# Recognition of ArsR by a nanobody

The target is the regulatory protein ArsR from *Fluviicola*.

Target sequence: MGAIKFANYPQTQIRKSDVARAVSVPARITILKEIIAEGRTNGLYLTEVLRLSQPTIHHHLMVLKSSGLIKGDYFEESYFWYLNSECENELNAISWFLED

Starting nanobody sequence: QVQLQESGGGLVQAGGSLRLSCAASGNISSKSYRGWYRQAPGKEREFVAAITVRLRTNYADSVKGRFTISRDNAKNTVYLQMNSLKPEDTAVYYCASNVGLYWGQGTQVTVSS

Here is the predicted structure of the unmutated complex.
């Protein structure tokens, strides 16, 4: 019985779990607040400001991306991260974490 | 809940000026990138100007030199000073937070020739 704990959870519970994981680490809360304040960010800037390694920053960005909260794309040959325009409900649900 | 309230629209003659205001409520909007967009009848909504919390600005080419965006973080308000208005500036102007994640109701600006 113990091997199949996650076989058939509703997609909405999986999505909520992914969003909760996204805000479970202070560094990811900080990244979200930077994007909210400035519209976008990049990995190099985040390594400088948070004083974390590039692989650690990349891991955090991937967790945020897989949660659906952020997207990444190229602009004029530089890669930027920004909020997913379709995540209003998720942002509202985590707004407490984003308040000072 | 985030709420954005625009004000300051109206009717003005070409060459005139208007100042739009966007007051925000809610913690996210006070610490958020904010911008102005506009939509003329029969056209798609287009970017006008934006300002970050650290006061970096960006403008559409069509309004550079005529419009100035600013913000007052203590009042949680963003302003759009519109000078040298032209009939083609006629539109509903919307305040937005984080590239359209939250929108205001809009304020009409009509520029008569």

All structures and effects described here are computed, and none rests on a binding measurement.

## 1. S29->L + Y33->E

In the binder's CDR1, S29 has no steady partner, while Y33 forms backbone hydrogen bonds with target I36 and A37 and lies against E38 and G39. The modelled interface improves, and both substitutions are carried forward. L29 reaches target I36, L91 and N92, and E33 retains the tyrosine's contacts. Binder Q1 and N27 gain hydrogen bonds to target N92, although K31 loses its salt bridge to target D100. Burial of the leucine is a plausible cause, but neither substitution is tested alone.

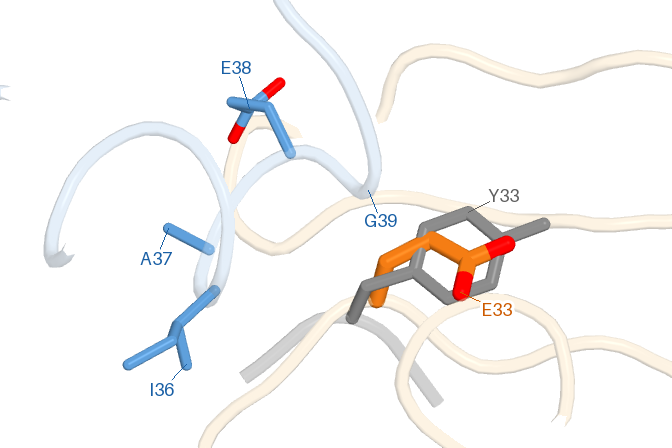
Y33->E beside target I36, A37, E38 and G39, with the old side chain gray, the new one orange and target residues blue. Dashes in these pictures mark polar contacts in a single prediction; only those that persist from model to model count as bonds in the text.

## 2. S32->F + V53->M

Binder S32 rests on target I36, and V53, in CDR2, pairs its backbone with target A37. This variant is predicted to bind much more weakly than the best design so far. F32 adds target L91 and M53 keeps its pairing, but L29 leaves target I36 and E33 loses its bond to target A37. The added bulk probably displaces neighbouring residues.

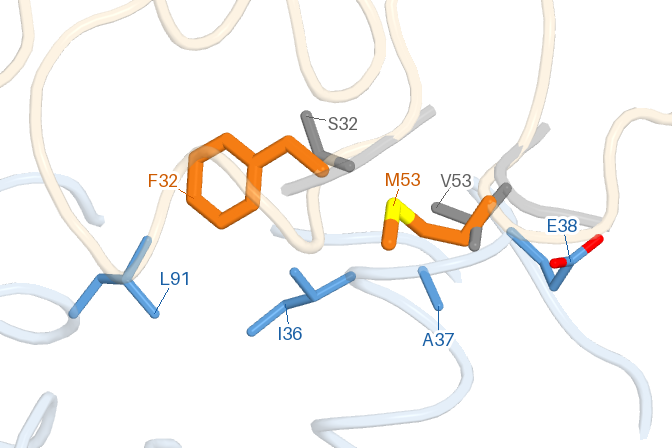
S32->F + V53->M with target I36, A37, E38 and L91.

## 3. L29->M + T52->D + R56->S

Binder L29 touches target I36, L91 and N92. In CDR2, T52 hydrogen-bonds to target E38, which R56 only grazes. The modelled interface deteriorates sharply. M29 loses target N92, S56 has no steady contact, and both D52 and the R54 backbone lack the earlier bonds to target E38. Placing one carboxylate beside another is a likely cost.

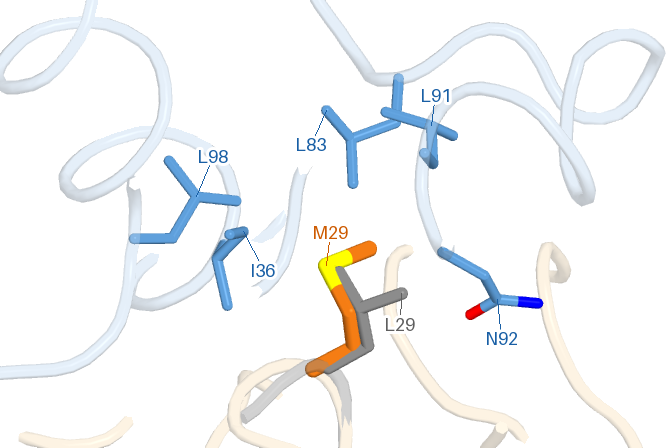
L29->M among target I36, L91 and N92.

## 4. S32->I + E33->N + V53->I

Binder S32 contacts target I36, while E33 and V53 supply backbone bonds to the target's I36–A37 segment. The substitutions are expected to reduce affinity greatly. Both isoleucines touch target I36, but N33 loses its backbone bonds and L29 lets go of I36. Larger branched side chains may hold the backbones apart.

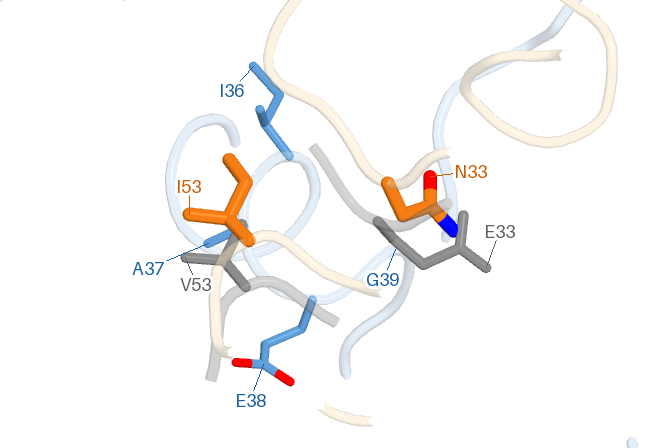
E33->N + V53->I along target I36 to G39.

## 5. N27->I + Y102->P

Binder N27 and the CDR3 residue Y102 both hydrogen-bond to target N92, and touch target S95 and E88, respectively. The variant is expected to be a weaker binder. I27 moves to target E99, and P102 scarcely reaches target E88. Neither side chain can donate a hydrogen bond, and new contacts elsewhere apparently fail to compensate.

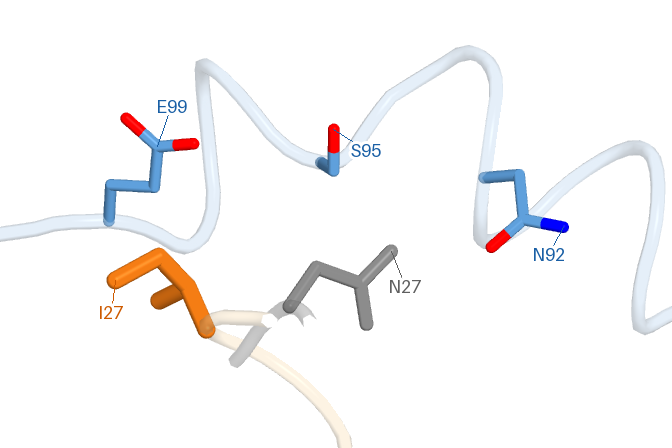
N27->I near target N92, S95 and E99.

## 6. T52->V + R54->K + Y102->W

Binder T52 bonds to target E38, R54 forms salt bridges with target E34 and E38 and a hydrogen bond with Y45, and Y102 bonds to target N92. Weaker binding is predicted. V52 offers only packing, K54 is nearly disengaged, and W102 bonds to target E88 instead. Lysine preserves the charge but probably cannot span several partners as arginine's broad guanidinium group does.

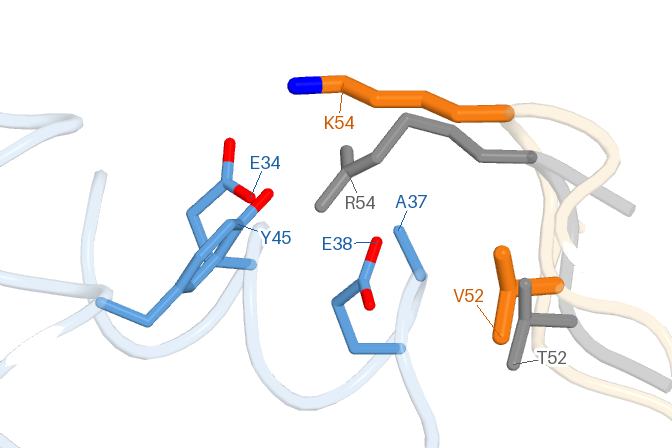
T52->V + R54->K facing target E34, E38 and Y45.

## 7. L29->K + T52->Q + V53->Y

Binder L29 covers target I36, L91 and N92, while T52 and V53 hold target E38 and A37. A large loss of affinity is expected. No reliable bound arrangement emerges, so contacts cannot explain the result. A charge on a hydrophobic patch and crowding in CDR2 are both possible causes.

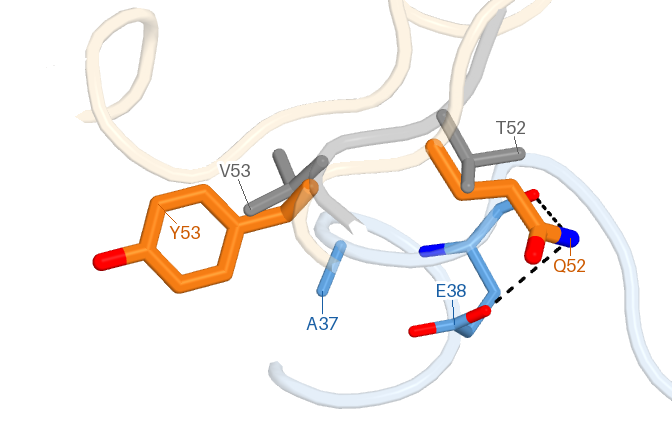
T52->Q + V53->Y with target A37 and E38.

## 8. K31->Y + V99->H

Binder K31 brushes target I36 and A37, and V99, in CDR3, sits against target G39. Predicted affinity is essentially unchanged, and the variant is set aside. Y31 remains peripheral. H99 and binder N98 gain bonds to the target backbone at G39 and I35, perhaps offset by the loss of Q1's bond to target N92.

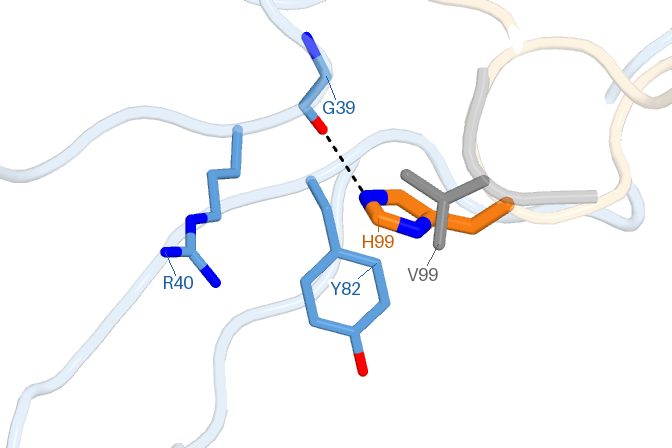
V99->H beside target G39, R40 and Y82.

## 9. L29->F + E33->F + V53->Y

Binder L29 nestles against target I36, L91 and N92, and E33 and V53 pair with the target backbone. With these aromatic replacements, the modelled interface deteriorates. The backbone bonds survive, but F29 only skims target L91, and binder Q1 and N27 lose their bonds to target N92. A rigid ring seems to fit the leucine's site poorly.

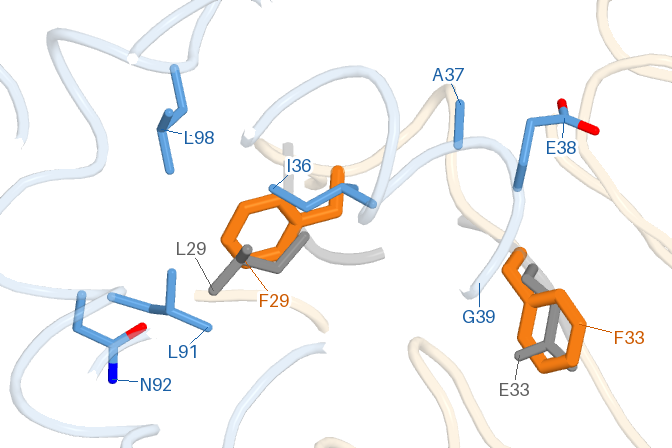
L29->F + E33->F with target I36 to G39, L91 and N92.

## 10. N27->D + I28->L + T52->V

Binder N27 and T52 hydrogen-bond to target N92 and E38, respectively, and I28 lies across target S95, L98 and E99. The variant is expected to be a far weaker binder. Both hydrogen bonds disappear, L28 retains only target L98, and D27 sits close to target E99. Charge repulsion probably compounds the lost bonds.

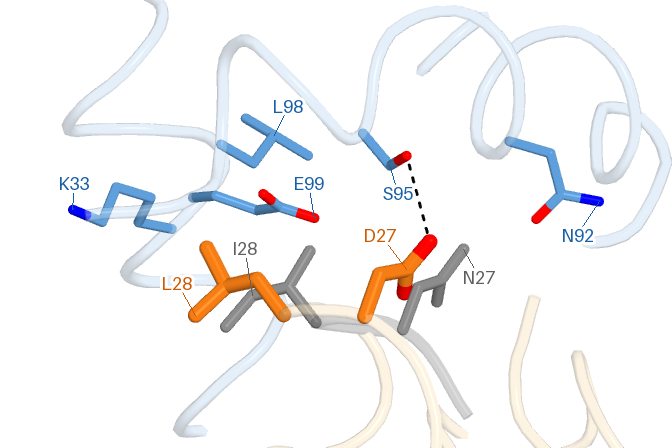
N27->D + I28->L near target N92, S95, L98 and E99.

## 11. S32->G

Binder S32 leans on target I36. Removing its side chain is expected to enhance affinity, and G32 joins the best design so far. The glycine makes only light contact with target I36 and A37, while binder V99 gains target R40 and Y102 bonds to target E88. However, binder E33 and T52 lose their bonds to target A37 and E38, so contacts alone do not explain the gain. Glycine's small size or backbone freedom may let the loops settle more comfortably.

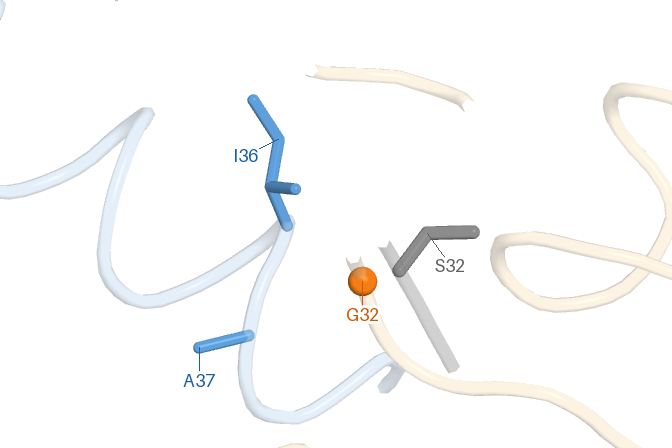
S32->G next to target I36 and A37.

## 12. K31->R + T52->S + N58->D

Binder K31 and the CDR2 residue N58 have no steady partners, and T52 now simply rests against target E38. The modelled interface is about as good as before, and the substitutions are not kept. R31 forms a salt bridge with target E99, S52 preserves the packing, and D58 grazes target R40. The new bridge may be too exposed to water to add much.

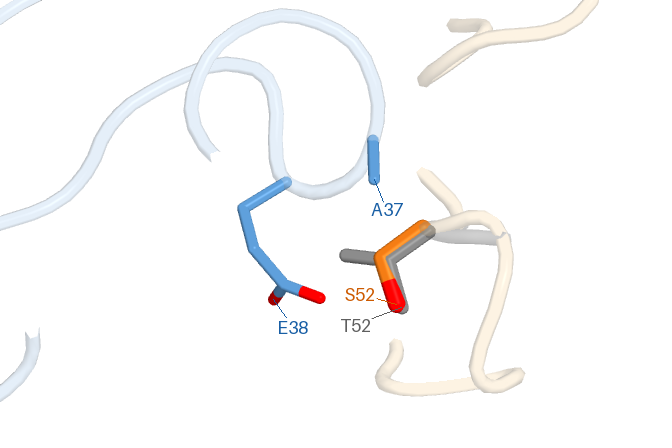
T52->S beside target A37 and E38.

## 13. L29->N + G32->I + Y102->A

Binder L29 contacts target I36, L91 and N92, G32 lies lightly against target I36 and A37, and Y102 bonds to target E88 and N92. The variant is predicted to bind far more weakly. Its placement is too uncertain to assign contacts. Lost hydrophobic surface, crowding at position 32 and removal of the tyrosine could all contribute.

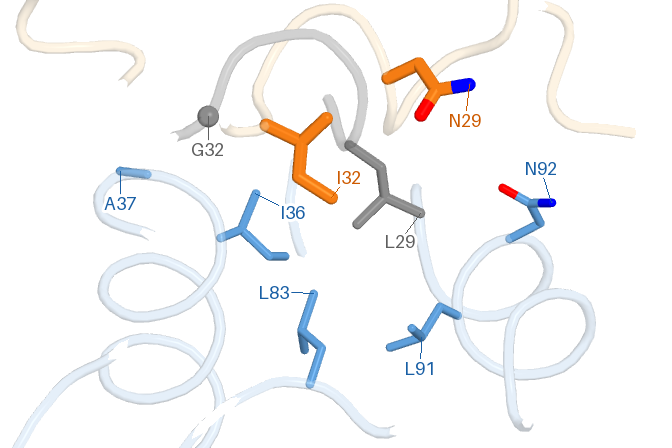
L29->N + G32->I with target I36, A37, L91 and N92.

## 14. I28->T

Binder I28 touches target E99 and bonds to it through its own backbone. Expected affinity stays about the same, so isoleucine remains. T28 contacts target S95, L98 and E99, suggesting that a smaller, similarly branched side chain serves equally well here.

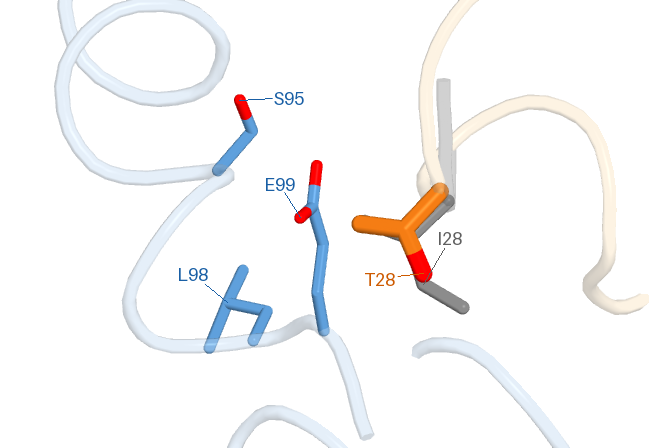
I28->T against target S95, L98 and E99.

## 15. R56->K

In the best design so far, R56 forms a salt bridge with target E38. The substitution leaves predicted binding much as it is, and arginine is retained. K56 makes the same bridge, so a positive charge of either shape appears adequate.

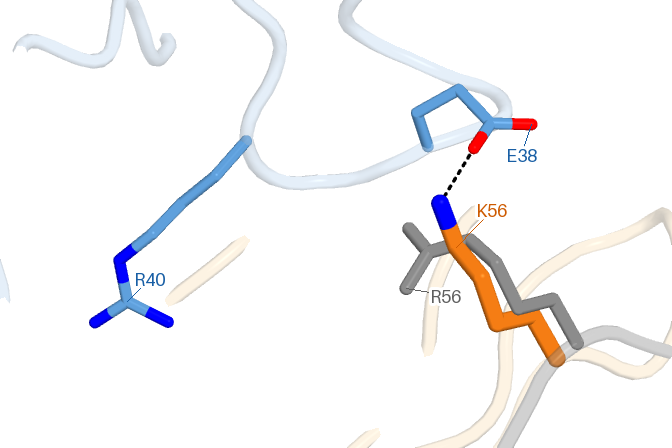
R56->K near target E38 and R40.

## 16. S30->G + T52->S + V99->L

Binder S30, in CDR1, has no steady contact, T52 touches target E38, and V99 touches target G39 and R40. The variant is predicted to bind more tightly, and all three substitutions are kept. G30 still has no partner, S52 hydrogen-bonds to target E38, and L99 spans target G39 and Y82. Binder E33 regains its bond to target A37, and N98 bonds to the backbone of target I35. Leucine's longer reach and a more flexible CDR1 may both help. Serine at 52 also appears in the neutral variant 12, without that hydrogen bond, so its value probably depends on its surroundings.

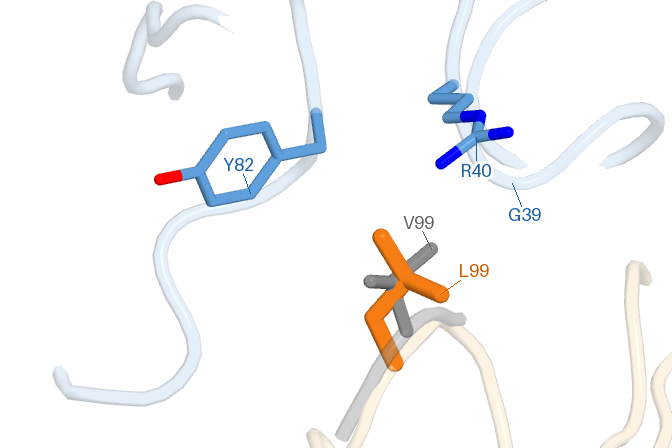
V99->L with target G39, R40 and Y82.

## What the target favors

Variant 16 is the best overall. It carries S29->L + S30->G + S32->G + Y33->E + T52->S + V99->L, has a confidently modelled interface, and is expected to be a much stronger binder than the starting nanobody.

Final sequence: QVQLQESGGGLVQAGGSLRLSCAASGNILGKGERGWYRQAPGKEREFVAAISVRLRTNYADSVKGRFTISRDNAKNTVYLQMNSLKPEDTAVYYCASNLGLYWGQGTQVTVSS

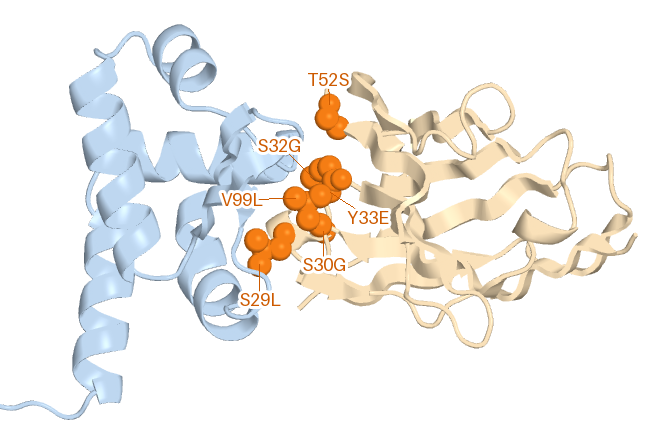
The final complex, with the target pale blue, the binder pale orange and side chains that differ from the start as orange spheres.

The predictions favor close backbone pairing of binder positions 33 and 53 with target I36 and A37, supported by binder N98. Hydrophobic contacts surround this pairing: leucine at 29 meets target I36 and L91, leucine at 99 meets target Y82, and binder L101 also covers target L91. The target's acidic E34 and E38 suit arginine at 54, with a positive charge at 56 and a small hydroxyl side chain at 52 also serving E38. Binder N27 and Y102 provide hydrogen bonds to the target helix bearing E88, N92 and S95. Glycine at 32 is the only substitution predicted to help in isolation.

The predictions disfavor bulk at binder positions 32 and 53, replacement of L29 or R54, acidic residues at 27 or 52 near target glutamates, and loss of hydrogen-bonding side chains at 27, 52 and 102. These cautions are inferences, since each comes from variants that combine several substitutions.